The target is an RNA ligase, possibly a single domain of the full protein. The site was a largely helical surface, acidic in places, with exposed aromatic side chains and an adjoining loop. All structures and binding outcomes described here were computed, not measured.

Target sequence: MVERVGRCDPVGDRKRIEAMKIKDASAEQSKKTGGMVALYPRRQDLENLVIDDPKAEPIDDLHMTVIFLGEDVTGQDPTELISQLDYMAQNYQPIEAKVFAHAAFNPTGDEPCAVYLVGDNIDIVDFYQDMKKFVEDRYPGSKEQHPVYTPHITAGYGIPISKLQFTGEITLERIGLRWQGEEHDWDL

Starting binder, a 121-residue nanobody: QVQLQESGGGLVQPGGSLRLSCAASGRISSSSVMSWFRQAPGKEREFVAVAPGRNRKAFYADSVQGRFTVSRDDAKNTVYLQMNSLKPEDTAVYYCAIRPHLDLYSEDYYWGQGTQVTVSS

The predicted pose of the binder on its target:
């Protein structure tokens, strides 16, 4: 059965909810022709976030997207991006953050998603802004992402937010580049 | 675009202290590179101190090592230069400079207007 990929977007941004459909599926597209930059919680935090449900994201797919690089990065050269991410890893420490709430993105859409809202550390915003500034003139597909950044971790598509239980501290300790199925990772 | 305003300069006697401030008009990343430079009359602008962003490892010119301390308050978008044991040769216009985002391939700084420090009897 071909599952339709839903969008995750803050409630109340109707245009962005519909436009974000592709961006919330960025990890799946990055396994094919697309690209994304993400931050990953340490393993023990992922174990608190994973949901035992067939529709939930597998533990290895749980991530916090920072930058979507577009659906198709064919012909683009990731060399400068890889070097920049290595530089970022040398300049950032692990980000002590908090899952402070749960939300339903696209609640009126075809495939709503349940998300953990992440915050409580300005370093998330700084990491996003550093990456956004770097990619916006170098990787044109990055202009397809939602203009308002709402840090979140998608727990699953088509599951109710009542299945999400965890709130509390998490540590974002790893940068990942997913680029046409290639994986590049850096410890913070 | 970030705009910078230095303050805290003035006239001080040798051995005295001053604290310079640099207020940024836009948000700066906690990982941004912040530097202080100075320019004495008839001389080229020279490096004084750097407080690299997240690492926060300060580095100082030999001529000010042990006398000057750089710090930053990211909540106020402000960086500071504490200058102790001032000498006449520290007389200069002091500039702050910020690279507000981490970018391995850019060396561009945004510069403030400068603040005058005069060390004299």

Residues are numbered sequentially along each chain, without an antibody numbering scheme. At the start, the binder's CDR1 lay against target D123, D126 and D130, and R54 in CDR2 formed a salt bridge with target D123. CDR3 spanned two helical stretches of the target, E80 to N91 and Q129 to R138. Every mutation below was in the binder.

Round 1 tried S31->N in CDR1, where the serine rested on target Y92 and hydrogen-bonded to D130. The variant was predicted to bind about as well as the starting design, which stayed in place. N31 lay against target D126 instead, and binder H101 lost touch with target Q129. One polar arrangement seems to have been traded for another of similar worth.

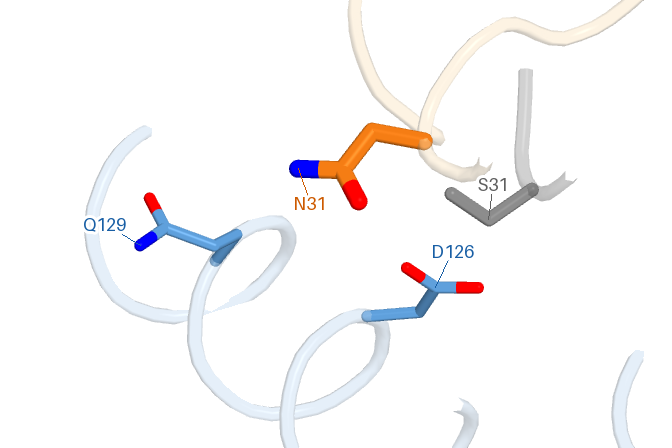
S31->N near target D126 and Q129, with the old binder laid onto the new pose; the old side chain is gray, the new one orange and the target's residues blue. Throughout, dashed lines are the polar contacts of just the one model drawn; the discussion ignores those that don't recur across predictions.

Round 2 made Y105->N in CDR3, replacing a ring that lay against target E80 and F134. The computed result was a large loss in affinity, and the mutation was dropped. No reliable pose emerged. A short polar amide probably could not replace the nonpolar surface that tyrosine offered F134.

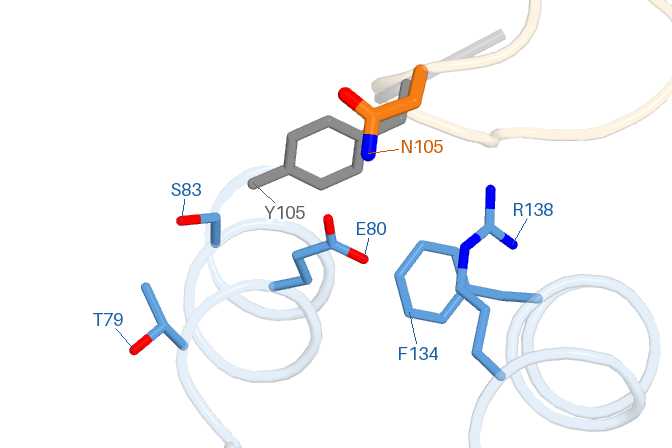
Y105->N among target T79, E80, S83, F134 and R138.

Round 3 combined K57->R/F59->L/H101->Y/Y105->F. K57 and F59 in CDR2 had no consistent target contact. H101 touched target Q129 and K133 and hydrogen-bonded to D130, while Y105 lay on E80 and F134. This variant was modelled as a much stronger binder and became the best design so far.

R57 hydrogen-bonded to the backbone of target A89, Q90 and Y92, leaned on Q93, and paired its own backbone with that of N91. L59 settled against target Q90 and N91. Y101 kept the Q129 and K133 contacts without the D130 bond, and F105 added S83. Arginine can donate hydrogen bonds to several carbonyls at a helix end, a plausible source of the gain, but this round could not separate the four mutations.

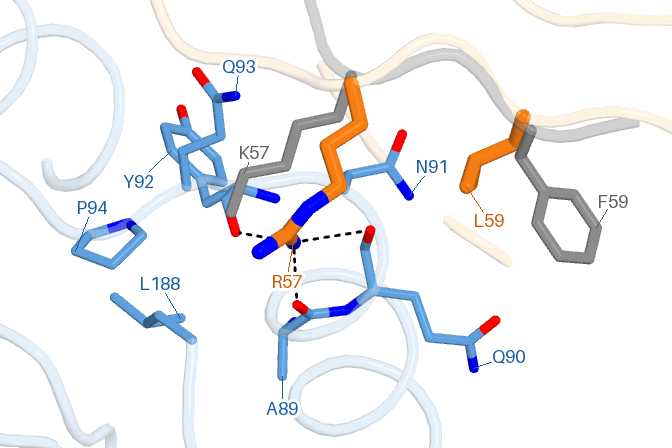
K57->R/F59->L beside target A89 to P94 and L188, with the old binder laid onto the new pose.

Round 4 tested L104->F in CDR3. The leucine sat against target S83 and Y87, with a backbone hydrogen bond to Q84. In the prediction, the variant underperformed the best design so far and was set aside. F104 kept the same contacts, while binder R99 lost a hydrogen bond to target Y87. The rigid ring may have fitted less comfortably, though the contacts do not settle the cause.

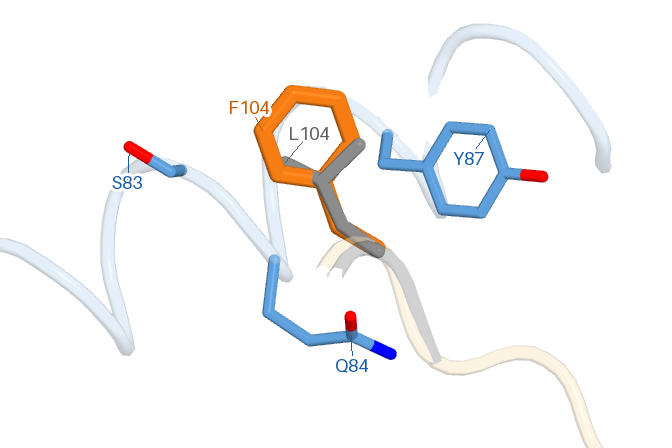
L104->F next to target S83, Q84 and Y87.

Round 5 introduced F105->I, at the ring touching target E80, S83 and F134. Predicted affinity was roughly maintained, and F105 stayed. Isoleucine still reached E80 and F134, suggesting that hydrophobic bulk mattered more here than aromaticity. The bond from binder R99 to target Y87 disappeared again, this time without evident cost, so it is a weak explanation for round 4.

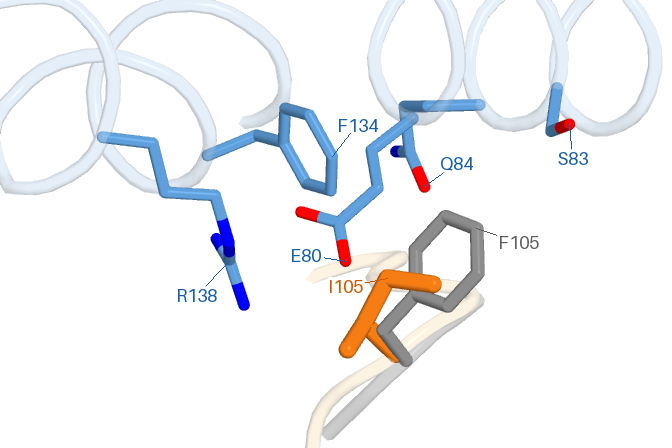
F105->I among target E80, S83, Q84, F134 and R138.

Round 6 brought together R54->V/N55->D/Y101->W/F105->A. R54 touched target I122 and formed a salt bridge with D123. N55 hydrogen-bonded to the backbone of target Q93 and P94 and lay against D123. Y101 rested on Q129 and K133, and F105 on E80, S83 and F134. The variant was expected to bind far less avidly than the best design so far and was discarded.

It had no dependable pose. Removing a positive charge and adding a negative one near target D123 could have hurt, as could shrinking residue 105, but no single mutation can be blamed.

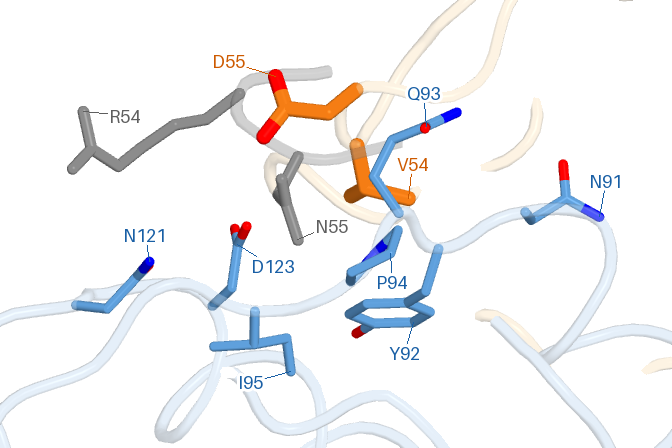
N55->D/R54->V near target N91 to I95, N121 and D123.

Round 7 made R57->T, replacing the arginine that bonded to the target backbone from A89 to Y92. The models gave a loss in affinity, so R57 was retained. Threonine found no lasting contact and the pose moved. Binder N55 lost its bonds to target Q93, while CDR1 gained contacts with D126, including a salt bridge from R27. Arginine apparently held CDR2 against the target loop in a way that a short side chain could not.

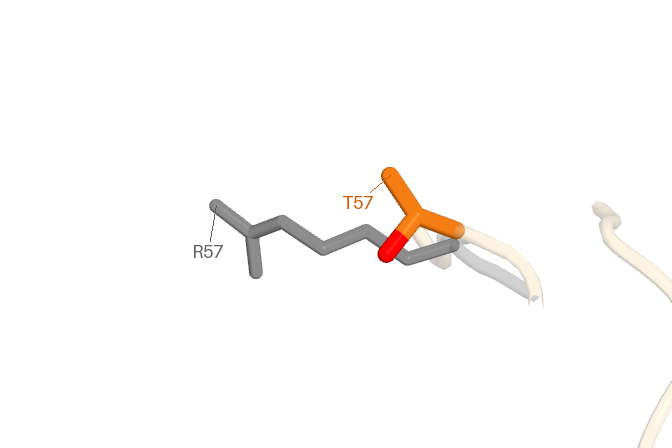
R57->T, with the old binder laid onto the new pose and no target residue near enough to draw.

Round 8 tried F105->K, again at the ring lying on target E80, S83 and F134. This was a weaker binder by prediction than the best design so far, and it was not kept. The lysine's positive charge ended up near target R138, and binder N55 lost some contacts with the target loop. Although E80 might look like a partner for lysine, repulsion and lost nonpolar packing probably prevailed.

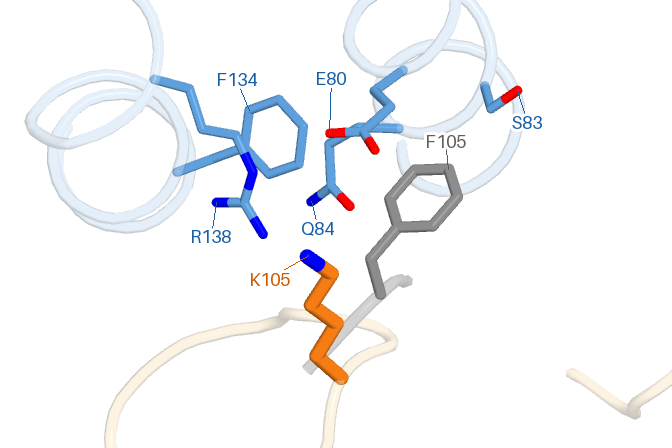
F105->K among target E80, S83, Q84, F134 and R138.

Round 9 combined R54->H/R56->N/L59->I/L104->H. R54 formed a salt bridge with target D123, and R56 formed one with D130 while hydrogen-bonding to Y92. L59 touched Q90 and N91, and L104 touched S83, Q84 and Y87. The variant fell far short of the best design so far in modelled binding and was dropped.

The pose shifted. H54 lay on target N91 and Y92, N56 and I59 made no stable contact, and H104 hydrogen-bonded to S83. Losing two salt bridges to an acidic surface is a likely contributor, though neither was tested alone.

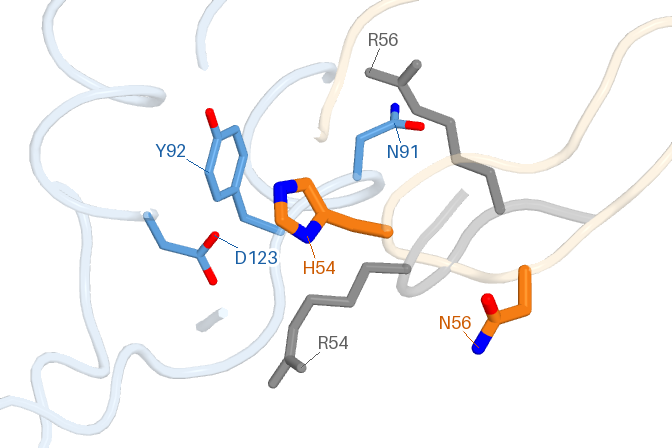
R54->H/R56->N near target N91, Y92 and D123, with the old binder laid onto the new pose.

Round 10 tested R57->I, at the arginine bonded to the backbone of target A89, Q90 and Y92. Computed affinity worsened, and R57 stayed. Like threonine, isoleucine made no sustained contact, and binder N55 again lost its bonds to target Q93. New CDR1 contacts with D126 and D130 evidently did not compensate. A hydrocarbon side chain has no hydrogen bonds to offer exposed carbonyls.

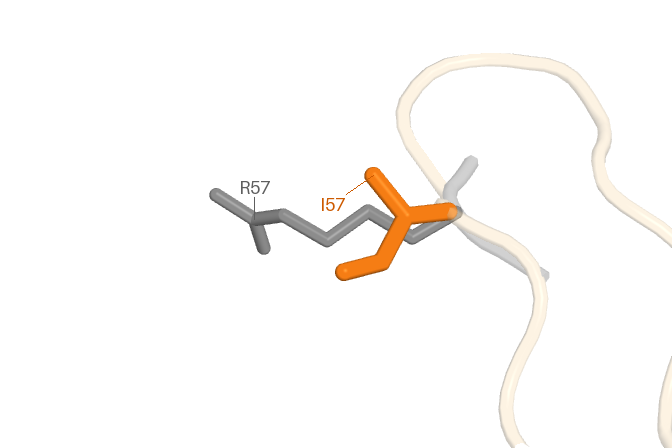
R57->I, with the old binder laid onto the new pose and no target residue within drawing range.

Round 11 made S31->T/R57->K/L102->A/L104->Y. S31 by now only grazed target D126, and R57 held the backbone around N91. L102 nestled among target Y87, M88, N91, Y92 and D130, and L104 lay on S83 and Y87. The variant was predicted to bind far less avidly than the best design so far and was rejected.

In a shifted pose, T31 reached target Y92 and D130, Y104 kept the leucine's contacts, and K57 had no regular partner. A102 retained its backbone bonds to Q84 and D130 but lost M88, N91 and Y92. The changes at 57 and 102 were plausible causes, though their shares are unknown.

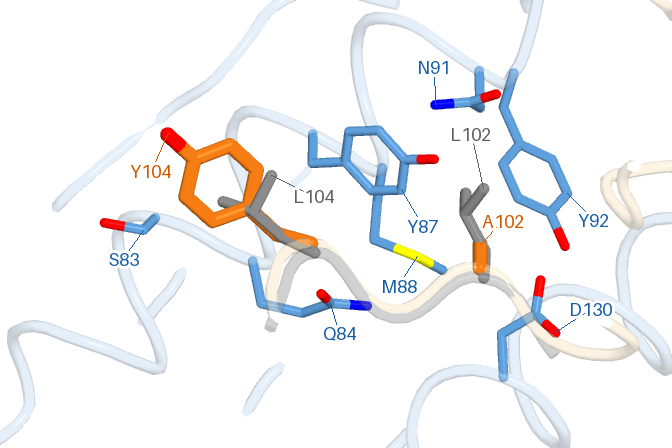
L102->A/L104->Y among target S83, Q84, Y87, M88, N91, Y92 and D130.

Round 12 applied S31->N to the round 3 design, whose serine just brushed target D126. The predicted outcome was a gain in affinity, making this the best design so far. N31 lay against D126 and hydrogen-bonded to D130, although binder R56 lost its bond to target Y92. The same mutation had been neutral in round 1, where serine already bonded to D130. Here the longer side chain probably recovered a missing contact.

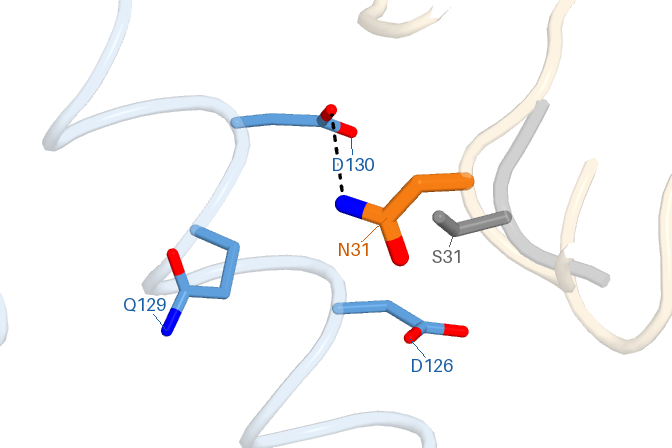
S31->N beside target D126, Q129 and D130.

Round 13 combined N31->S/R57->K/L59->F/E107->L. N31 engaged target D126 and D130, R57 the backbone from A89 to Y92, and L59 Q90 and N91. E107 in CDR3 had no steady partner. The variant was computed to be a much weaker binder than the best design so far and was not adopted.

S31 only skimmed target N91 and Y92, and the other three new residues made no lasting contact. Binder N55 again lost its bonds to target Q93. The mutations were not separated, but the pattern suggested that lysine's positive charge could not stand in for arginine's hydrogen bonding.

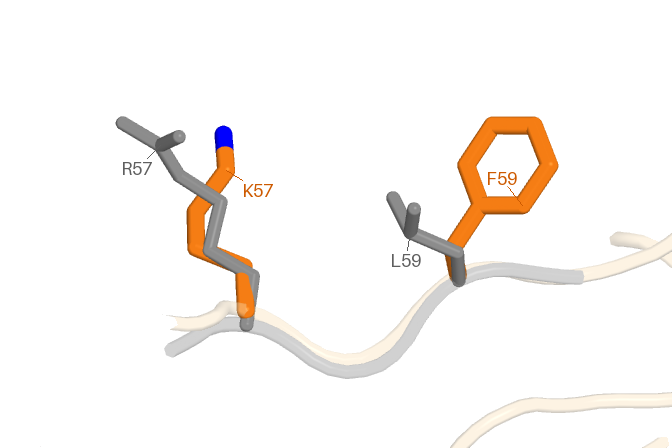
R57->K/L59->F, with the old binder laid onto the new pose and no target residue close enough to include.

Round 14 tried S106->A in CDR3, where the serine made only glancing contact with target R138. The variant outperformed the best design so far in predicted binding and took its place. A106 had no persistent target contact, so the contacts do not explain the gain. An effect on the shape of CDR3 is possible.

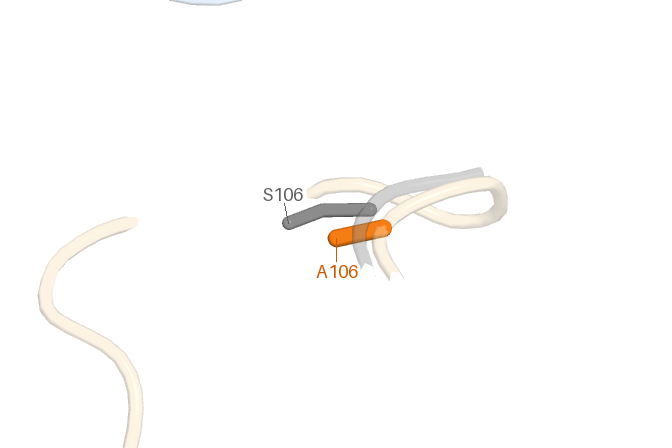
S106->A, with no target residue near enough to draw.

Round 15 tested S32->D, at a CDR1 serine with no consistent target contact. Modelled affinity was essentially maintained, and S32 stayed. The aspartate also found no partner, so its charge probably lay too far from the acidic surface to matter.

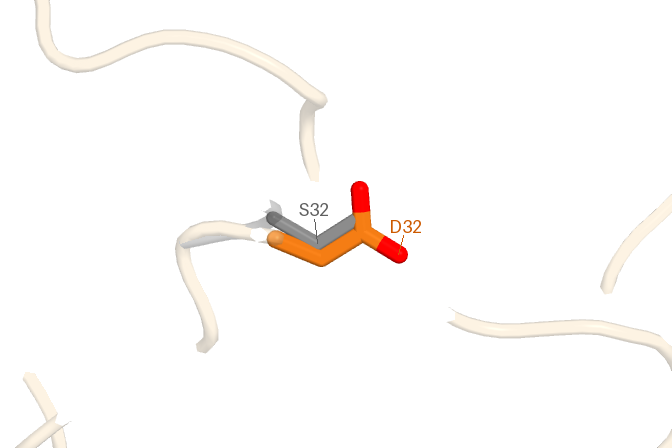
S32->D, with no target residue within drawing range.

Round 16 made N55->K/Y101->T/L102->R/L104->M. N55 bonded to the backbone of target Q93 and P94, and Y101 lay on Q129 and K133. L102 sat among Y87, M88, N91 and D130, and L104 against S83 and Y87. The variant was expected to bind less avidly than the best design so far and was set aside.

K55 kept only the backbone pairing with target Q93 and contact with D123, T101 lost its partners, and M104 added packing against Q84. R102 gained a salt bridge to D130 but left Y87, M88 and N91, while binder R56 switched from D130 to D126. The lost packing may have outweighed the new charge pairing, though the mutations were only tested together.

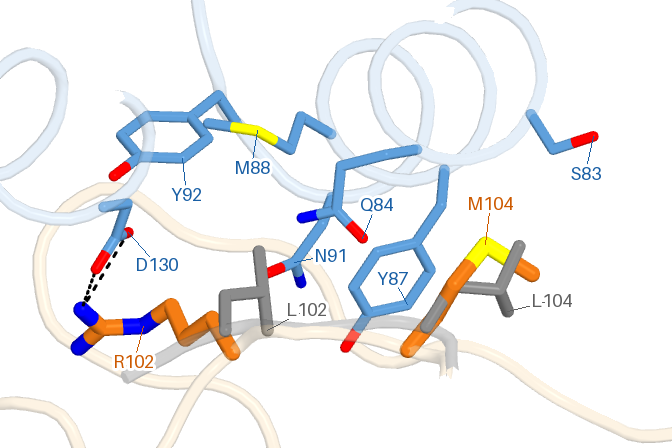
L102->R/L104->M among target S83, Q84, Y87, M88, N91, Y92 and D130.

The best design overall came from round 14 and carried S31->N/K57->R/F59->L/H101->Y/Y105->F/S106->A. It was predicted to bind far better than the start, with a confidently modelled interface.

Final sequence: QVQLQESGGGLVQPGGSLRLSCAASGRISSNSVMSWFRQAPGKEREFVAVAPGRNRRALYADSVQGRFTVSRDDAKNTVYLQMNSLKPEDTAVYYCAIRPYLDLFAEDYYWGQGTQVTVSS

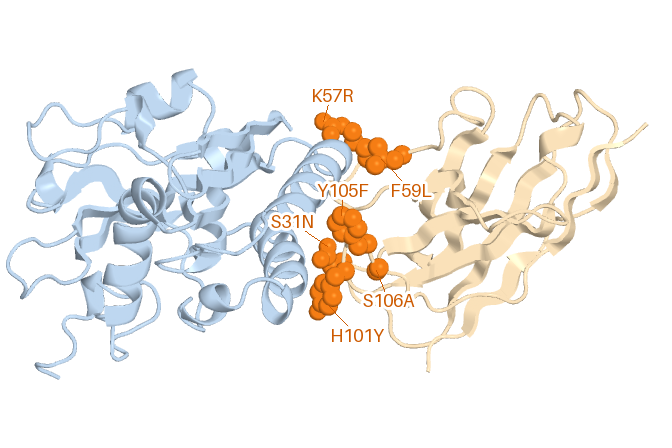
The whole final complex, with the target pale blue, the binder pale orange and side chains that differ from the start as orange spheres.

Against this target, the predictions favored a CDR2 fastened to the backbone from A89 to P94. Arginine at binder position 57 had the clearest support, with N55 and L59 alongside it. The target's acidic D123, D126 and D130 were met by binder R54 and R56, and by N31 once the round 3 mutations were in place.

In CDR3, the models favored L102 against target Y87 and M88, L104 against S83 and Y87, and a sizeable hydrophobic residue at 105, phenylalanine or isoleucine, against F134. Alanine was preferred to serine at 106 for unclear reasons. Binder D103, salt-bridged to target R138, was never varied, and the evidence for R54, N55, R56, L59, Y101 and L102 came only from contacts and combined mutations.

The predictions argued against threonine or isoleucine at 57, phenylalanine at 104, and asparagine or lysine at 105. Less directly, they also discouraged returning to lysine at 57, removing the arginines that faced the acidic patch, and giving up the leucine's packing at 102.